# Side-chain changes in a minibinder against a Fusobacterium cysteine metabolism repressor

The target is a cysteine metabolism repressor from Fusobacterium, possibly just one domain of the full protein.

Target sequence: MKITQETNCAIKTILYLSTLQKGEISPAKTIGKSIGFSDKFVLKVLRPLTSANIVLPFRGVTGGYCLGKTTDKITLFDVIVAVQNDINILTVMKNMSKKDIKKDEIFSIFDQIQELEKKILKKITFDMIINNKVNLKNILEDTL

The 68-residue starting binder: SEVEYYIEMGFETIKNELRGASKEEALRQLPDLLSNFVEGLVEEGVTRRDAREIAADVRRLIIAHLNQ

A model of the two together, with the target as the first chain:
Amino acid sequence: MKITQETNCAIKTILYLSTLQKGEISPAKTIGKSIGFSDKFVLKVLRPLTSANIVLPFRGVTGGYCLGKTTDKITLFDVIVAVQNDINILTVMKNMSKKDIKKDEIFSIFDQIQELEKKILKKITFDMIINNKVNLKNILEDTL
Amino acid sequence: SEVEYYIEMGFETIKNELRGASKEEALRQLPDLLSNFVEGLVEEGVTRRDAREIAADVRRLIIAHLNQ
Repeated sequence: MKITQETNCAIKTILYLSTLQKGEISPAKTIGKSIGFSDKFVLKVLRPLTSANIVLPFRGVTGGYCLGKTTDKITLFDVIVAVQNDINILTVMKNMSKKDIKKDEIFSIFDQIQELEKKILKKITFDMIINNKVNLKNILEDTL
Repeated sequence: SEVEYYIEMGFETIKNELRGASKEEALRQLPDLLSNFVEGLVEEGVTRRDAREIAADVRRLIIAHLNQ
């Protein structure tokens, strides 16, 4: 899996928004200053994050953004899927010819790795990240 | 619930935006603030009917707050 700049920006956006007090909202320009991205680039990731119900926009002159749900309900998988189009290893497999020896076994191996990766990412919440509670050994044991 | 979260965040955000306003001034601003909140909920995929119901609950909470 490749982490894009959009995903990096989105993760930092969620982490920044998690620091807001209840009732606080932040415009894209302020978010960008805090996380080291332009307001234009932050807006680029805020749109898919809004469509995925991860952030909540407030319209108007004094408008801005806050989290659309609590950090215990936002996973790394949710953010990655919202902002990345190409997280699938299987795109590479589309280019393999029918003549390739063991194509079906190779496809099955990568499919299983990809499904395990998705399961792990779905168990890592931003609440766990913020509180330093990510334990990959325990997550793997619960996944396997 | 998701609805309860939207009501709470709508209430807290609009209350924060009205900080320092007189009751008369707050009541004048409230329709526009609620309209902007509804549009944000619709952008998130909430139906306009449901967004208006959520905003109605937020309005009641704000008015109760202004009367304290």

The target's site centers on strand residues Leu56, Pro57, Phe58, Cys66 and Leu67, bordered by part of a helix and by loops carrying Lys22, Ile25, Arg59 and Thr62. The binder faces it with its first two helices.

All structures and binding effects here are computed, not measured. Each variant is built on the running best, initially the starting binder, and compared with it.

## E12R

The binder is altered by E12R, and its predicted grip loosens sharply. Glu12, in the first helix, rests against the target's Lys22, while the arginine variant has no reliable pose. Placing two positive charges together is a plausible cause.

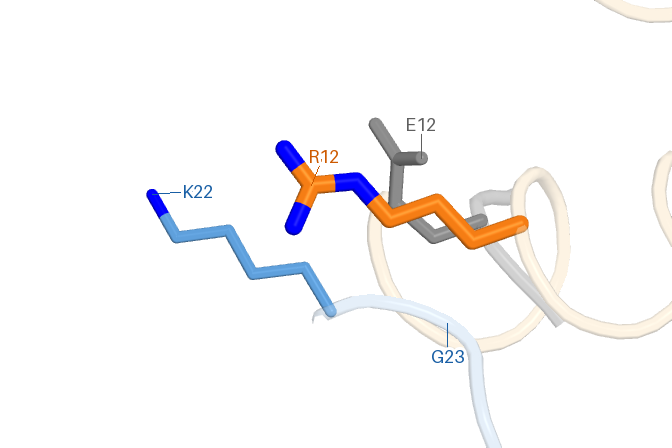
E12R beside target Lys22 and Gly23, with the old side chain gray, the new one orange and target residues blue. These views use one predicted model apiece and draw its polar contacts as dashes; the text counts only contacts that most of the models share.

## T13V

T13V is flagged for a large predicted affinity gain. Valine keeps threonine's contacts with target Ile25 and Phe58 and adds Gly23, although binder Glu8 packs less against target Lys22. Trading a hydroxyl for a methyl probably suits this greasy patch without adding bulk. This variant becomes the running best.

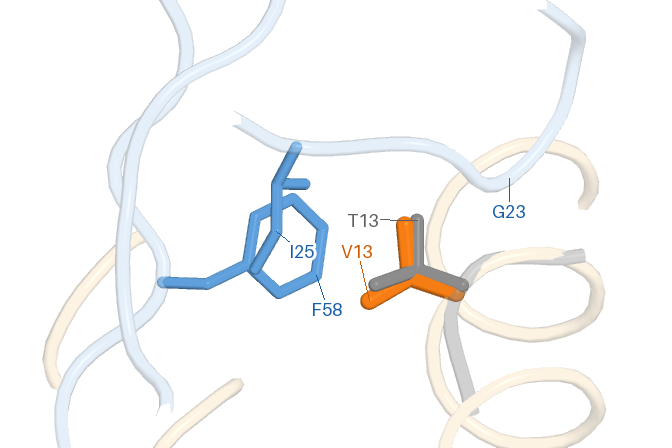
T13V with target Gly23, Ile25 and Phe58.

## E8D + M9W

Relative to the running best, E8D + M9W seems to strongly disfavor the modelled complex. Glu8 forms a salt bridge with target Lys22 and Met9 lies against target Cys66, but the variant finds no convincing placement. Aspartate may be too short, tryptophan too bulky, or both.

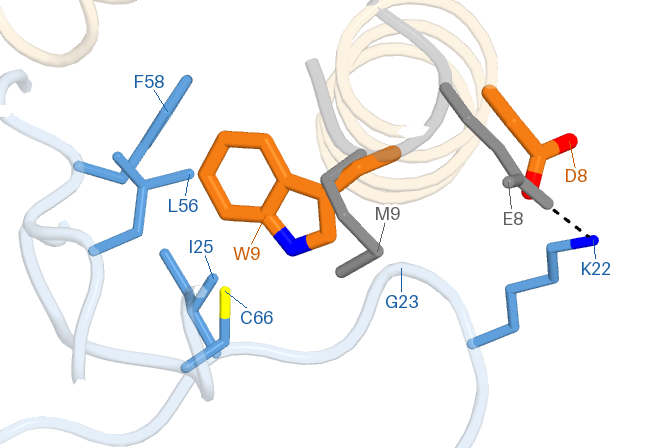
E8D + M9W among target residues including Lys22, Leu56 and Cys66.

## F37P + E39F

Once F37P + E39F is in the sequence, predicted affinity is much lower. Position 37 trades target Phe58 for Arg59, while position 39 loses its faint touch on Arg59. Binder Glu43 and Glu44 also shed contacts. Proline may distort the second helix as well as removing an aromatic contact, though neither change is tested alone.

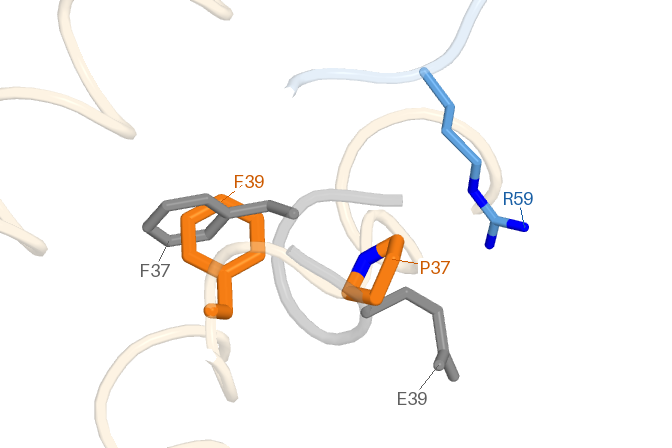
F37P + E39F near target Arg59, with the old binder laid onto the new pose.

## E17S + E43V

Altering the binder with E17S + E43V loosens its computed grip. Ser17 lacks glutamate's hydrogen bond to target Thr62. Val43 gives up packing against target Pro57 and a salt bridge to Arg59, and only grazes the surface. Either loss could account for the decline.

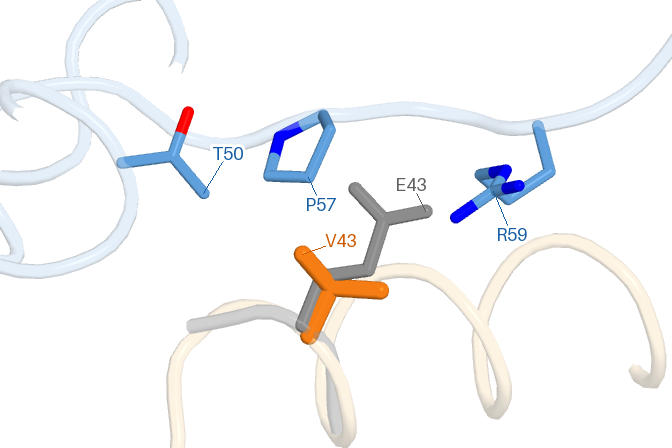
E43V with target Thr50, Pro57 and Arg59.

## Y5Q

Y5Q registers as a large predicted affinity loss. Tyr5, early in the first helix, lies along target Leu67, Gly68, Lys69 and Thr70 and hydrogen-bonds to the Leu67 backbone. Glutamine merely brushes Gly68 and Lys73. A new hydrogen bond from binder Tyr6 to target Asn53 apparently cannot compensate.

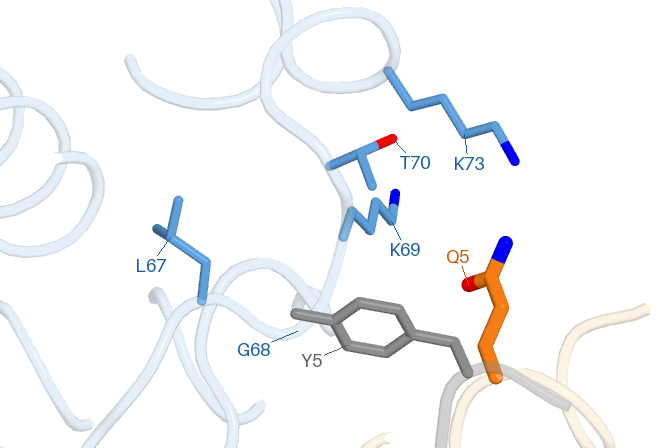
Y5Q with target Leu67 through Thr70 and Lys73.

## M9N + V13T

Against the running best, M9N + V13T is predicted to make complex formation far less favorable. No dependable pose remains. Thr13 undoes the earlier gain, but the starting binder docks with that threonine, so replacing Met9 with polar asparagine beside target Cys66 probably adds harm.

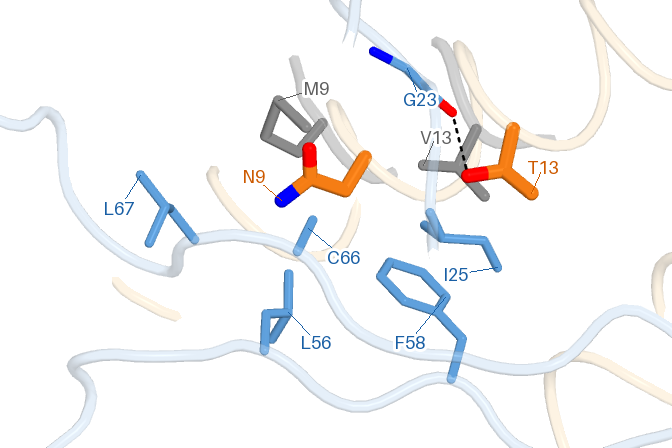
M9N + V13T among target residues including Ile25, Phe58 and Cys66.

## Y6L + L41Y

With Y6L + L41Y in place, expected affinity is far lower. Leu6 still contacts target Leu56, and Tyr41 packs against it where leucine hardly reached. Yet binder Tyr5, Glu43 and Glu44 lose contacts with target Leu67, Pro57 and Asn53, respectively. Redistributing bulk around Leu56 may shift both helices.

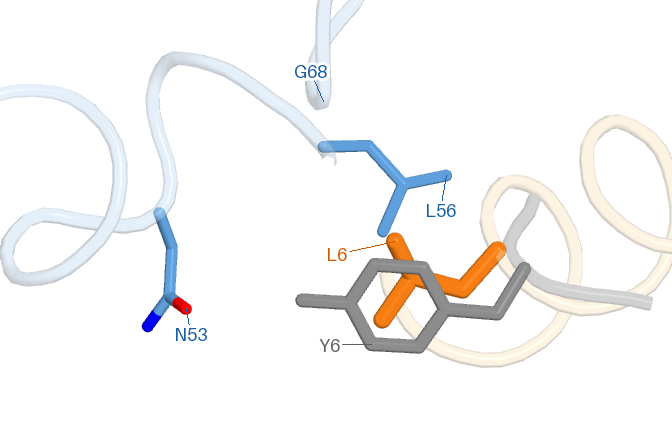
Y6L with target Asn53, Leu56 and Gly68.

## Y5F

The binder takes on Y5F, and its modelled hold weakens. The ring still meets target Gly68 and Lys69, but loses the Leu67 backbone hydrogen bond and the packing against Leu67 and Thr70. Tyrosine's hydroxyl appears to help seat the ring.

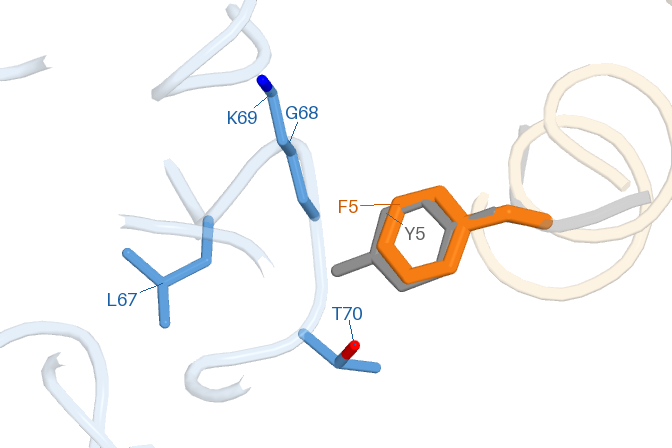
Y5F with target Leu67 through Thr70.

## Y5L

The prediction flags Y5L for a large affinity loss. Tyrosine's contacts along target Leu67 through Thr70 give way to an uncertain pose. Hydrophobicity alone seems insufficient here, since leucine offers neither a flat ring nor a hydroxyl.

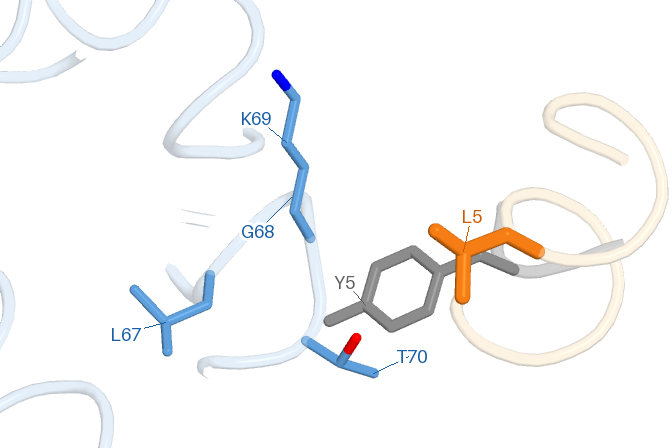
Y5L with target Leu67 through Thr70.

## N36F

Compared with the running best, N36F appears to disfavor the computed complex heavily. Asn36, in the second helix, leans on target Arg59, and phenylalanine keeps that contact while adding Gly60. The contacts do not explain this loss.

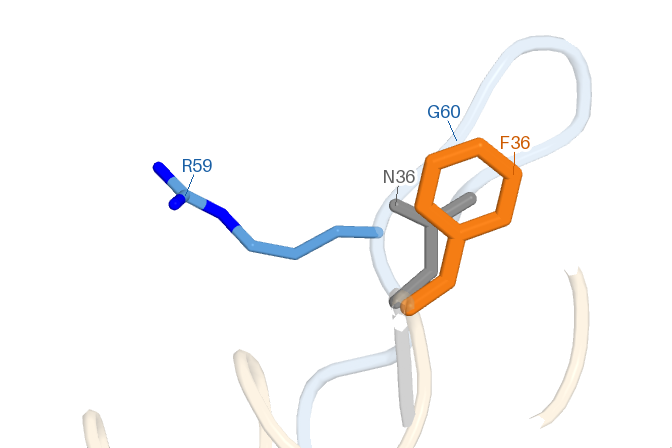
N36F with target Arg59 and Gly60.

## Y5S

Once Y5S is introduced, predicted affinity drops steeply. Serine makes no lasting target contact, probably being too short to put its hydroxyl where tyrosine does. Binder Met9 also shifts from target Cys66 to Leu56 and Gly68, and binder Glu17 loses its bond to target Thr62.

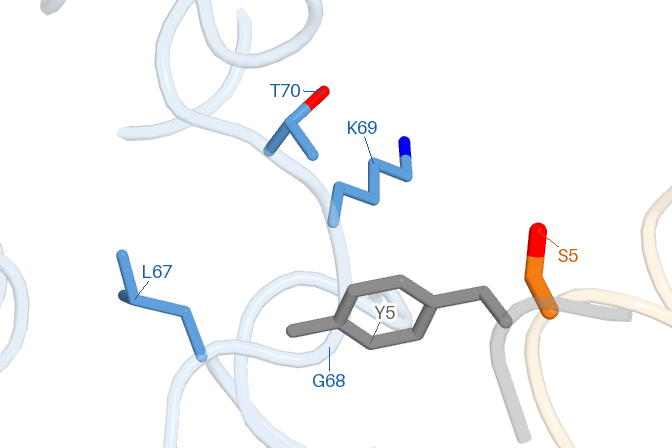
Y5S with target Leu67 through Thr70.

## E17Q

Changing the binder by E17Q tightens its predicted grip. Glu17 already hydrogen-bonds to target Thr62, and glutamine adds a bond to that residue's backbone, perhaps because an amide can donate as well as accept. Binder Asn16 also gains a bond to the target's Gly23 backbone. The running best now carries T13V + E17Q.

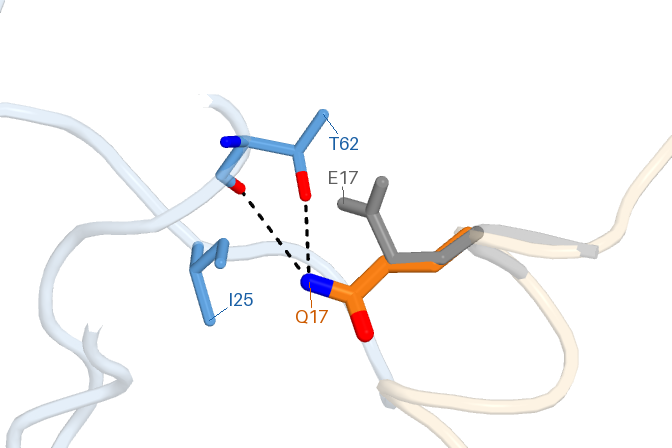
E17Q with target Ile25 and Thr62.

## G40Y

G40Y is flagged for a steep fall in predicted affinity. Gly40, in the second helix, sits just within reach of target Pro57 and Arg59, and tyrosine leaves the binder without a trustworthy pose. There is probably no room for a ring.

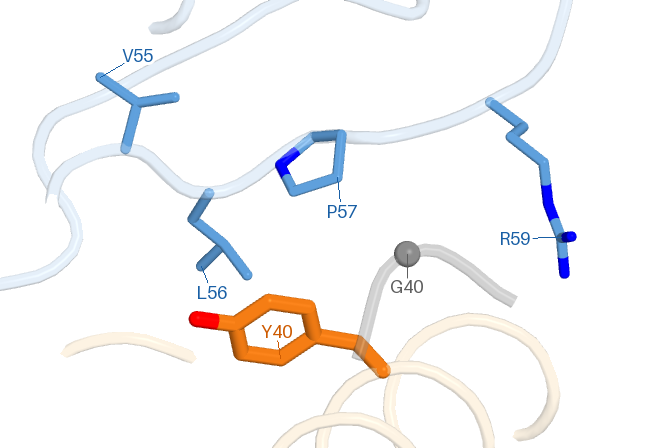
G40Y with target Val55, Leu56, Pro57 and Arg59.

## Y5F + Y6G

Relative to the running best, Y5F + Y6G is expected to disfavor binding strongly. Phe5 loses its hold on target Leu67, and Gly6 has no side chain to cover target Leu56. Y5F alone costs less in the earlier variant, suggesting that Tyr6 contributes too.

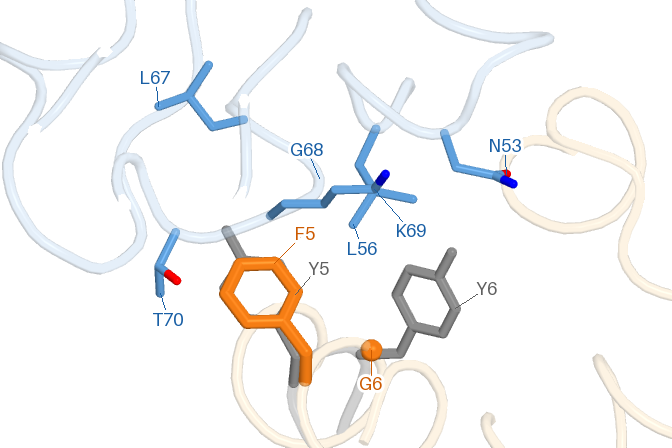
Y5F + Y6G with target Asn53, Leu56 and Leu67 through Thr70.

## Q17M + E44G

With Q17M + E44G in the sequence, computed affinity is higher. Met17 gives up the hydrogen bonds to target Thr62 and only skims that area. Gly44 loses packing against target Thr50 and Leu56 and a hydrogen bond to Asn53. These thinner contacts do not explain the gain. Both changes join T13V in the running best.

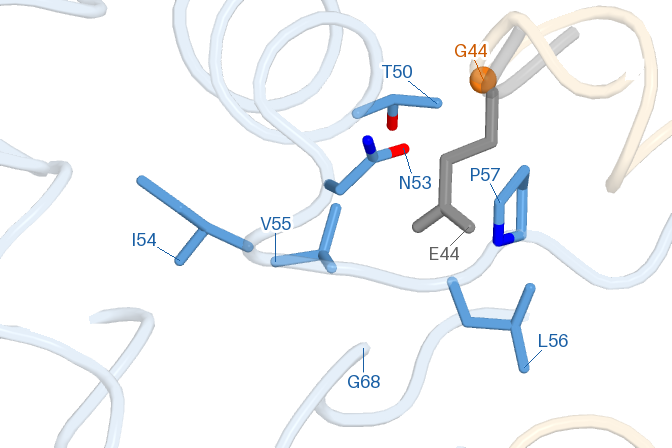
E44G among target residues including Thr50, Asn53 and Leu56.

## V13L

The binder is altered by V13L, which greatly loosens its predicted grip. Leucine retains target Ile25 and Phe58 but loses Gly23, while binder Leu41 and Glu43 gain packing on the target's strand. The longer side chain may fit poorly where compact valine sits well.

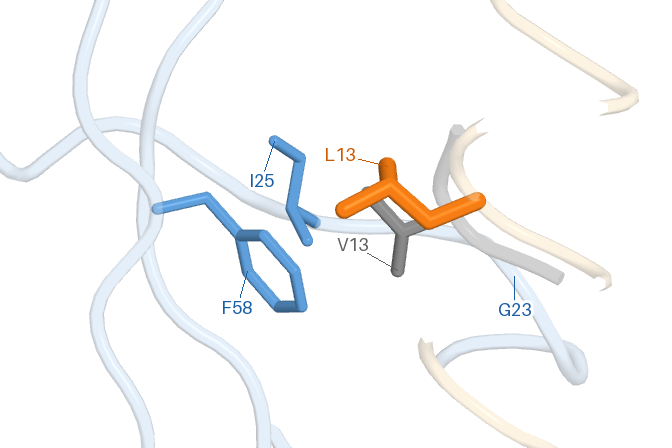
V13L with target Gly23, Ile25 and Phe58.

## M17Q

M17Q registers as roughly neutral for predicted affinity. Glutamine restores the hydrogen bonds to target Thr62 without a clear benefit, so Met17 stays. Since the two residues perform alike here, E44G is the likely source of the earlier paired gain.

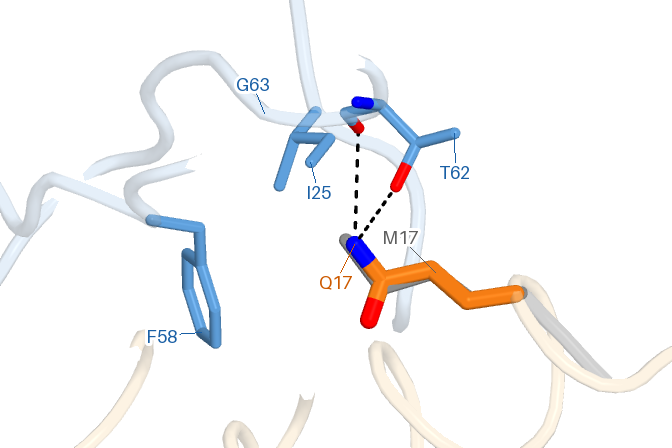
M17Q with target Ile25, Phe58, Thr62 and Gly63.

## T13V + E17M + E44G

The best design overall carries these three changes from the start. Its predicted binding is far better, and its interface is modelled with confidence.

Final sequence: SEVEYYIEMGFEVIKNMLRGASKEEALRQLPDLLSNFVEGLVEGGVTRRDAREIAADVRRLIIAHLNQ

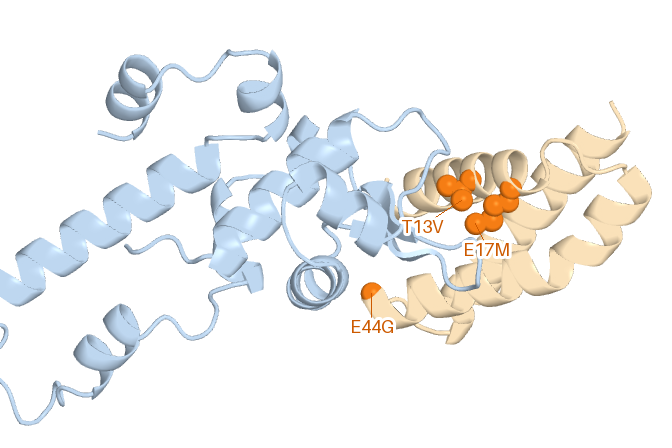
The final complex, with the target pale blue, the binder pale orange and T13V + E17M + E44G as orange spheres.

## What this target wants from a binder

On the binder's first helix, the predictions favor tyrosine at position 5, its ring along target Leu67 through Thr70 and its hydroxyl available to the backbone. They also favor compact, nonpolar valine at 13 against target Ile25 and Phe58, over either threonine or leucine. Position 17 accepts glutamine or methionine. Tyr6 and Met9 cover target Leu56 and Cys66, while acidic Glu8 and Glu12 face target Lys22, though the evidence for positions 6, 8 and 9 comes only from paired changes.

On the second helix, the predictions favor Asn36 beside target Arg59, and glycine at 40 and probably 44. Paired changes also support keeping aromatic Phe37 against target Phe58 and acidic Glu43 by Arg59. The changes to avoid are a positive charge at binder position 12, large rings at 36 or 40, replacement of Tyr5 and, probably, proline within the helix.